The target is head decoration protein D of the bacteriophage lambda type, from Sphingopyxis, possibly a single domain of it. Its site combines strands and loops, with exposed hydrophobic side chains next to charged ones. Every structure and every change in binding described here is computed, and none is measured.

Target sequence: MAYNPNSVVNYTFSFEDFVFTYALAAGTTAADVGKAVELDTSAAGKVKLATDDAAVFGRLETFEDRGNGLLVGAVSRKFRTKLPVKDGLAGNEVPGLGDTVVGAGAGEVKALEDGTSKTPDQNVNTVIEVGTDFVIVEKF

The starting design, a helical minibinder of 82 residues: SRMIRAFAEHMRSSFEIKARYIEMMGAPEEFRRRNRELLREAREFVEAGSEDEERLMDLARRVMAYHPELMAEVRRLRKAAQ

Co-folded model of the target and the binder:
């Protein structure tokens, strides 16, 4: 597989420039670091692992259990974001270049199907690289 | 600031990547021309070390119009080749 480091070099954008701390929904664990999250509408400043068809808000970068039911984590909202793709997707859900991605459950992603209504947030997340079990998406 | 420079560098890098897709996929001349113009402007901004926020936001608005059009065309060309 030909790999062009320049096509993914923007991973090096500083985490402190695009990364903020969020409360995490119950059930989130350290094993979920690296997964896609969506906004949790139960509270401001809270996220949960992206559910099926959910708009992707960002990627979970850290996990901390502060005790007494308080879970927190850093969430990155970089211009380029590496996200895990759900295994076993139907052919029309397998992400390719130019697709928009959405949640596929448990913080993994899939391609948004043709003919599905898109929100502005979904229209800005565009696949610019397809890896083995991940995609790189870009937004403006 | 750091945010201005990071965003400008992101735009410059994005148009370099997009130039490769344009060439690989055989995208129409309109996309080639628009990409060259945006890449040139972003390079000049970065190389000058500019922190002119107003100019950066004007460039960003044009990018936000362009990006979805190009990526839709890349997607269309990908699917046509299947």

The binder meets the site with its first and third helices. Each round alters the baseline, the best design so far, which stays in place unless a variant beats it.

Round 1 is S14F. On the binder's first helix, S14 hydrogen-bonds to the target's E138. Does this substitution damage predicted binding?

Result: It does, severely, and no reliable pose emerges. Phenylalanine cannot make the hydrogen bond, and its ring is probably too large for the space.

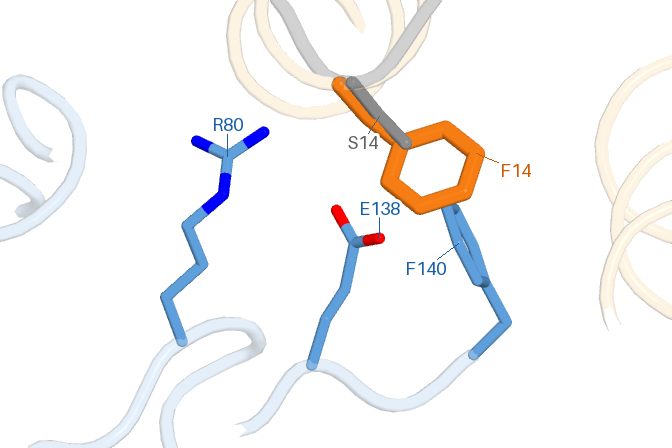
S14F beside the target's R80, E138 and F140, with the old side chain gray, the new one orange and target residues blue. Only one of the repeated predictions is pictured each time, with dashes for its possible hydrogen bonds; the text follows the consensus of the predictions, so the two can differ.

Round 2 is K18R. Further along that helix, K18 forms a salt bridge with the target's E138. What is arginine likely to do to binding?

Result: Likely diminish it. The bridge survives, but the pose shifts, and despite new contacts elsewhere, the binder's H67 stops packing against E138. Keeping the charge may not be enough when the shape changes.

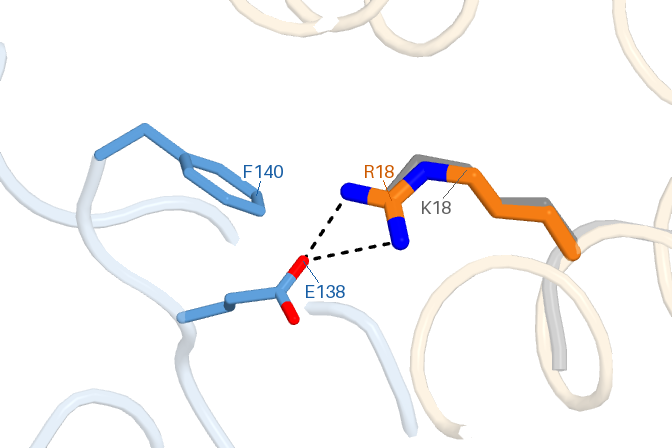
K18R with the target's E138 and F140.

Round 3 is R75L. On the third helix, R75 rests against the target's G98 and forms salt bridges with D99 and D114. Is the variant worth pursuing?

Result: No, it is predicted to bind far worse, with no dependable pose. Leucine presumably leaves both aspartates without this positive partner.

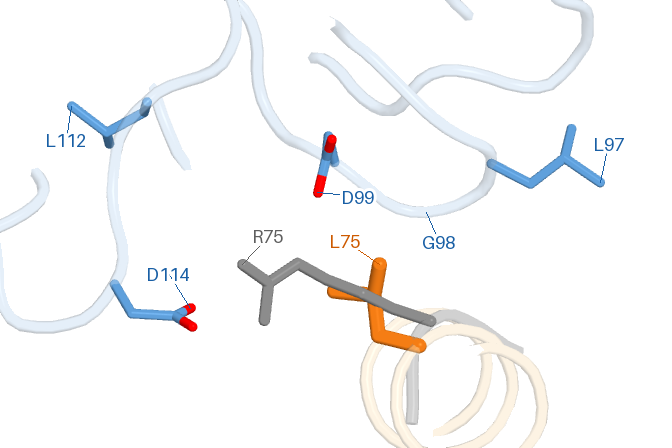
R75L near the target's G98, D99 and D114.

Round 4 is I17F. The first helix's I17 only grazes the target's N6 and R80. Would phenylalanine make the binder better?

Result: Probably not; predicted binding is worse. The ring reaches the target's I128 and the pose shifts. The added contact does not explain the decline, though fitting the ring may strain the rest of the interface.

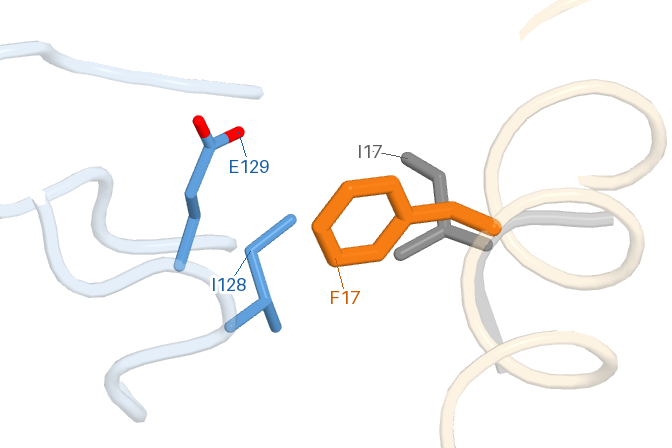
I17F with the target's I128 and E129.

Round 5 is H10Y/R78Y. The binder's H10 lies against the target's F79, R80, E138 and F140. Its R78 touches G96, hydrogen-bonds to the L97 backbone and pairs with D99. Does binding go up, go down or stay flat?

Result: Far down in the prediction, with no settled pose. Crowding at position 10 or the lost charge at 78 could be responsible.

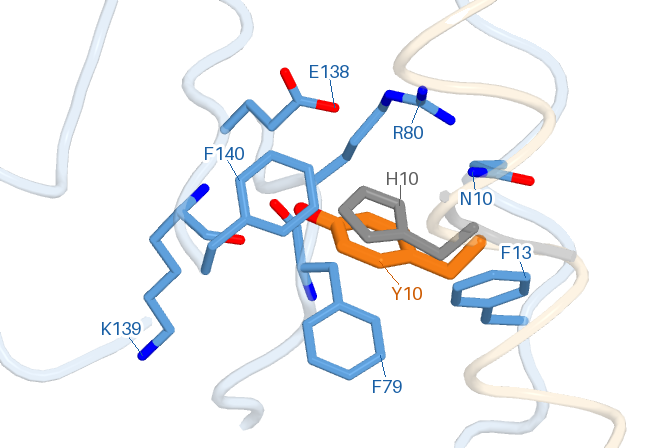
H10Y among the target's F79, R80, E138 and F140.

Round 6 is M71A/R78I. The third helix's M71 covers the target's G98, T126 and I128, while R78 holds the loop from G96 to D99. Does this pair harm binding?

Result: It does; predicted binding suffers greatly, and placement is uncertain. Alanine probably leaves a gap and isoleucine cannot form a salt bridge, but their effects cannot be separated.

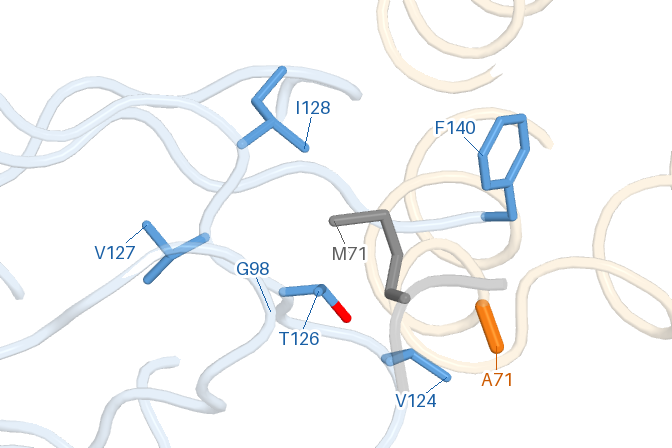
M71A near the target's G98, T126 and I128.

Round 7 is A6G. On the first helix, A6 has no lasting contact with the target. What is glycine likely to do to binding?

Result: Likely diminish it greatly, and no convincing pose appears. Contacts offer no explanation. Glycine's flexibility may loosen a helix that must present its neighbours precisely.

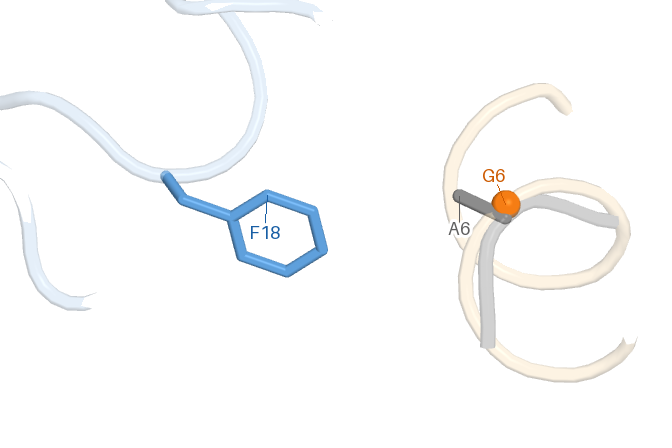
A6G near the target's F18.

Round 8 is S14A/M71F. The binder's S14 bonds to the target's E138, and M71 lies across G98, T126 and I128. Does this variant merit pursuit?

Result: No, modelled binding is far worse and the pose unreliable. Alanine lacks the hydroxyl, and a rigid ring may not fit where methionine bends. Either could account for the drop.

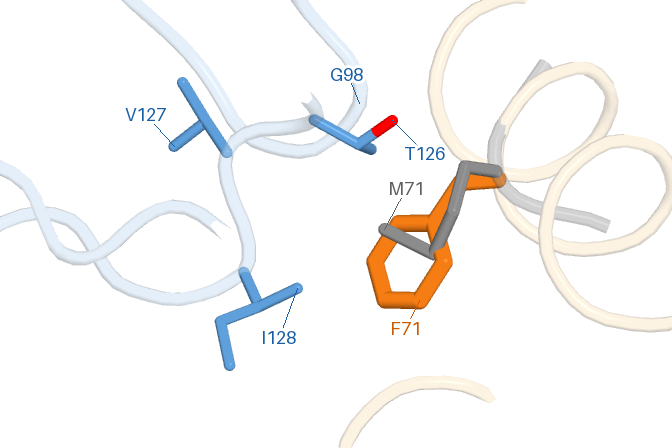
M71F with the target's G98, T126, V127 and I128.

Round 9 is H67Y. On the third helix, H67 hydrogen-bonds to the target's T126 and sits against E138 and F140. Would tyrosine improve the binder?

Result: Probably not; it looks far worse, with no trustworthy pose. The longer side chain likely overfills a spot suited to histidine's compact, polar ring.

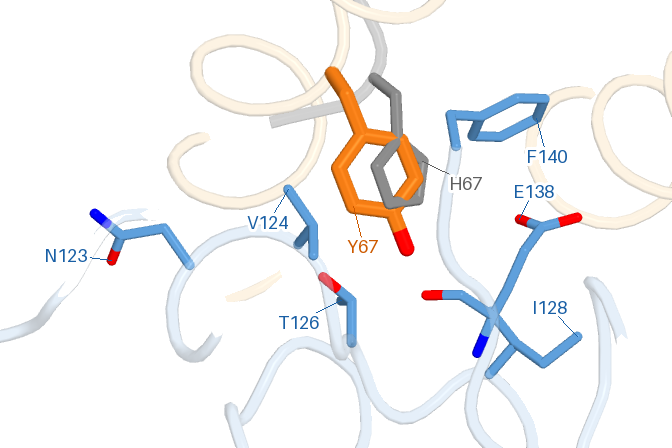
H67Y among the target's V124, T126, E138 and F140.

Round 10 is S14Y/H67V. Both original binder residues contact the target's E138, and H67 also meets T126 and F140. Up, down or flat for binding?

Result: Predicted to be sharply down, without a clear pose. Tyrosine puts its hydroxyl much further out than serine does, and valine's side chain cannot hydrogen-bond. Both are plausible causes.

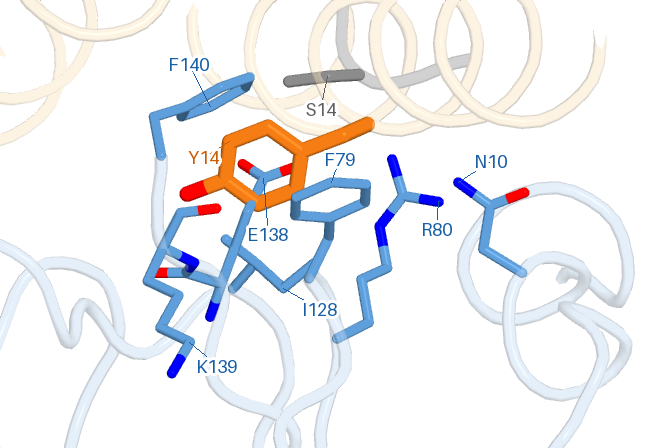
S14Y near the target's R80, I128, E138 and F140.

Round 11 is R75E, at the binder arginine that bridges the target's D99 and D114. Does reversing the charge hurt binding?

Result: It does, heavily, in a prediction that finds no secure pose. Glutamate would repel both aspartates. Since neutral leucine also fares badly, losing the positive charge may be damage enough.

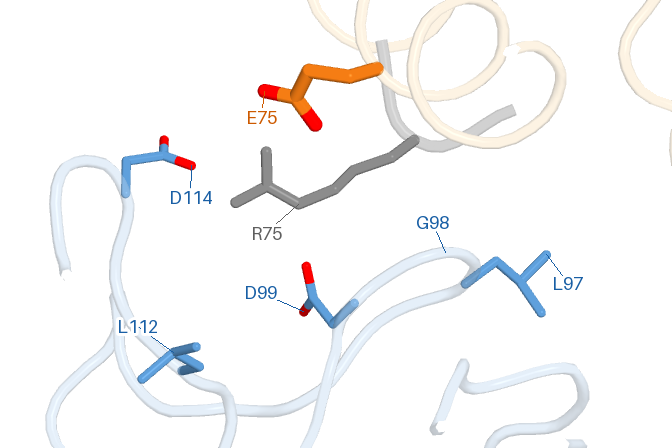
R75E near the target's D99 and D114.

Round 12 is F7L/R20Y. On the first helix, F7 leans on the target's F79, and R20 just brushes N6. What is this pair likely to do to binding?

Result: Likely weaken it a great deal, leaving the pose in doubt. Lost packing between aromatic rings is a reasonable suspect, but R20Y may contribute.

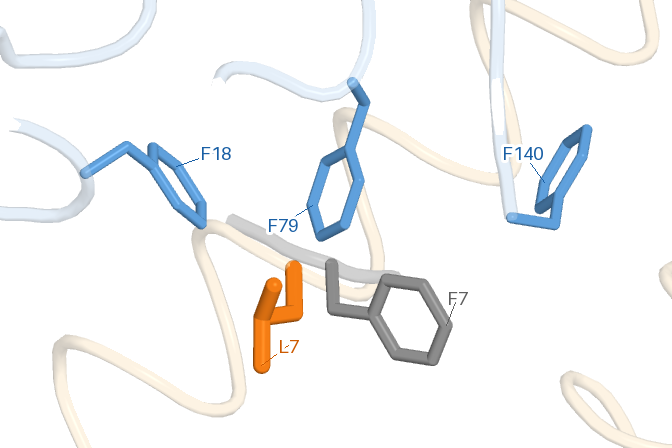
F7L near the target's F18, F79 and F140.

Round 13 is M64K. The third helix's M64 rests on the target's F140. Is lysine worth pursuing here?

Result: Yes, it is predicted to bind better and becomes the baseline. The pose shifts, and K64 still lies against F140. Lysine's hydrocarbon stem can stand in for methionine, and its charged tip may suit the end of the target chain.

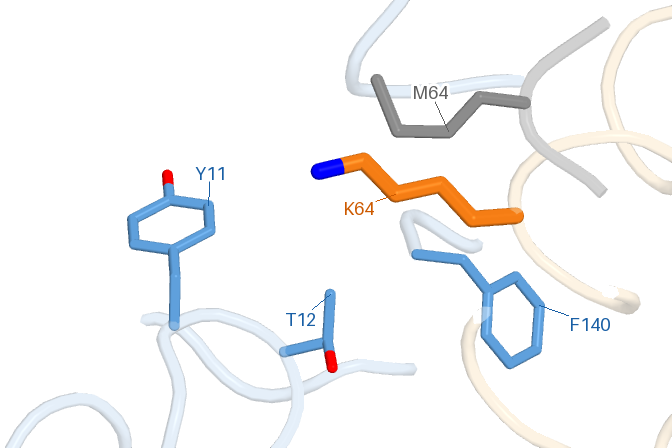
M64K with the target's Y11, T12 and F140.

Round 14 is R36E. R36 sits on the binder's second helix and makes no persistent contact with the target. Would glutamate make the binder better?

Result: Probably, yes; predicted binding improves, and R36E joins M64K in the baseline. E36 likewise stays clear of the target, and the binder's H67 loses its hydrogen bond to the target's T126. The contacts do not explain the gain, which might arise from charge balance within the binder.

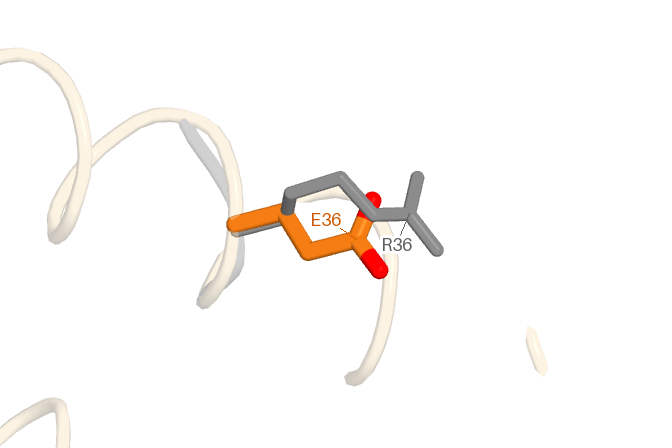
R36E, with no target residue close enough to draw.

Round 15 is K64R/R75F. The binder's K64 now touches the target's F140 and hydrogen-bonds to its backbone, while R75 lies along G98 and D99 and bridges D99 and D114. Which way does binding move, if at all?

Result: A long way down, by prediction. The binder adopts a different pose, with R64 on the target's F20 and F75 on T21, A23, L70 and V72. Losing the salt bridges could explain the move, though K64R is not tested alone.

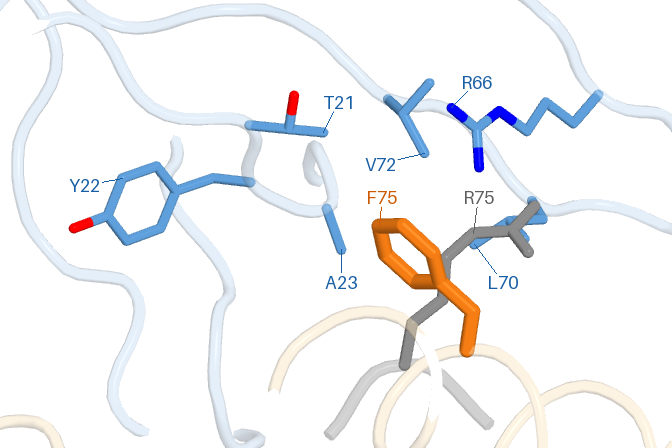
R75F with the target's T21, A23, L70 and V72.

Round 16 is E9L. The first helix's E9 has no regular partner on the target. Does leucine damage binding?

Result: It doesn't; predicted binding is about the same, and E9L is not kept. The pose shifts and the binder's H10 gains contact with the target's F13. L9 itself finds no partner, which probably explains the small effect.

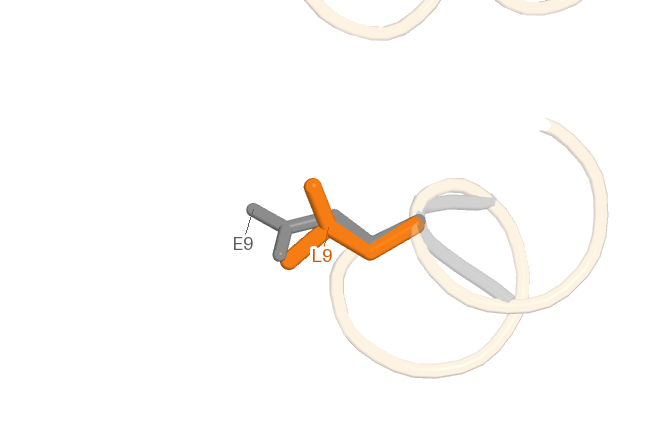
E9L, with no target residue within drawing range.

Round 17 is R75Y, again at the binder's link to the target's G98, D99 and D114. What should we expect tyrosine to do to binding?

Result: Likely reduce it drastically, with no well-defined pose. A hydroxyl apparently cannot replace a positive charge, which every replacement tried here lacks.

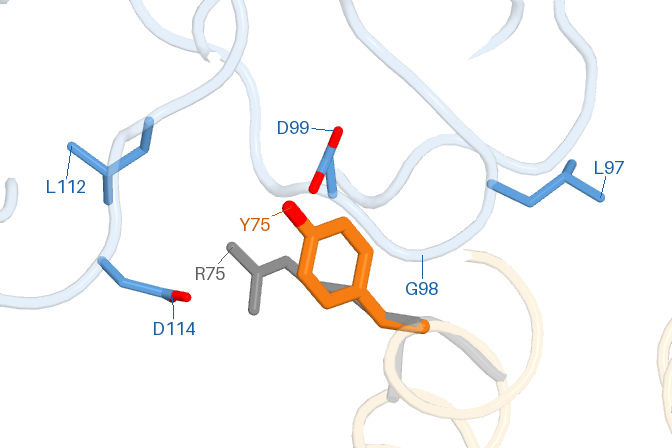
R75Y near the target's G98, D99 and D114.

Round 18 is M25F/K64Y. The first helix's M25 has no consistent target contact, and K64 engages the target's F140. Is this variant worth pursuing?

Result: Yes, modelled binding is better, and both substitutions enter the baseline. F25 reaches the target's L97, and Y64 meets V124. In the shifted pose, the binder's H10 and H67 gain hydrogen bonds to E138 and T126 respectively, and its M11 touches F140. Its M71 and R78 lose packing against T126 and L97. Covering more hydrophobic surface probably helps, but neither ring can take the credit alone.

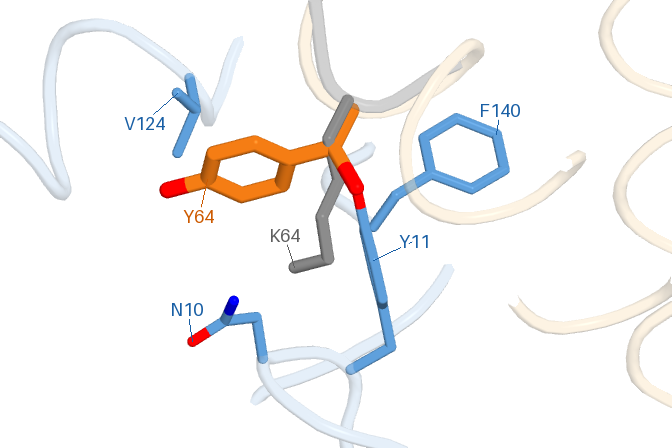
K64Y with the target's N10, Y11, V124 and F140.

Round 19 is A60M/K79R. On the third helix, A60 has no stable target contact, and K79 forms a salt bridge with the target's D114. Would the pair improve the binder?

Result: Probably not; predicted binding is worse. R79 keeps the bridge, and M60 finds no partner. The pose shifts, adding some contacts but taking the binder's F7 off the target's F140. That loss may matter, though it cannot be traced to either substitution.

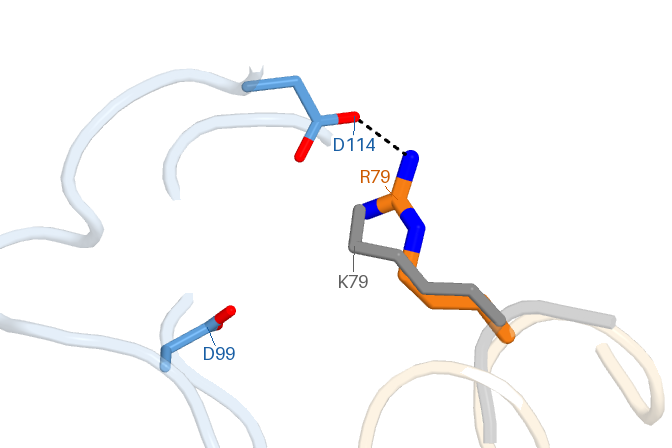
K79R with the target's D99 and D114.

The best design comes from round 18. It carries M25F/R36E/M64Y relative to the start, has a confidently modelled interface, and is predicted to bind far better.

Its sequence: SRMIRAFAEHMRSSFEIKARYIEMFGAPEEFRRRNEELLREAREFVEAGSEDEERLMDLARRVYAYHPELMAEVRRLRKAAQ

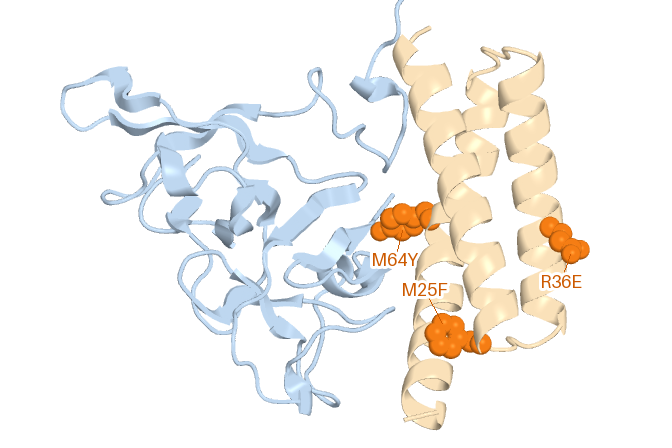
The final complex, with the target pale blue, the binder pale orange and side chains that differ from the start as orange spheres.

What, then, does this target want? The predictions favor positive charge facing its D99 and D114, supplied by the binder's R75, R78 and K79. The evidence is clearest for arginine at 75. Around the target's E138 and F140, they favor closely fitted polar residues: serine at binder position 14, lysine at 18, and histidines at 10 and 67, although H10 is only changed as part of a pair.

Hydrophobic packing surrounds these polar contacts. The binder's F7 meets the target's F13, F79 and F140, while Y21 and M71 cover I128. The predictions also favor F25 and Y64 together, reaching the target's L97 and V124, and glutamate at 36, away from the interface.

They argue against removing the positive charge at binder position 75, putting larger rings at 14, 17 or 67, placing glycine at 6, and assuming that arginine can stand in for lysine.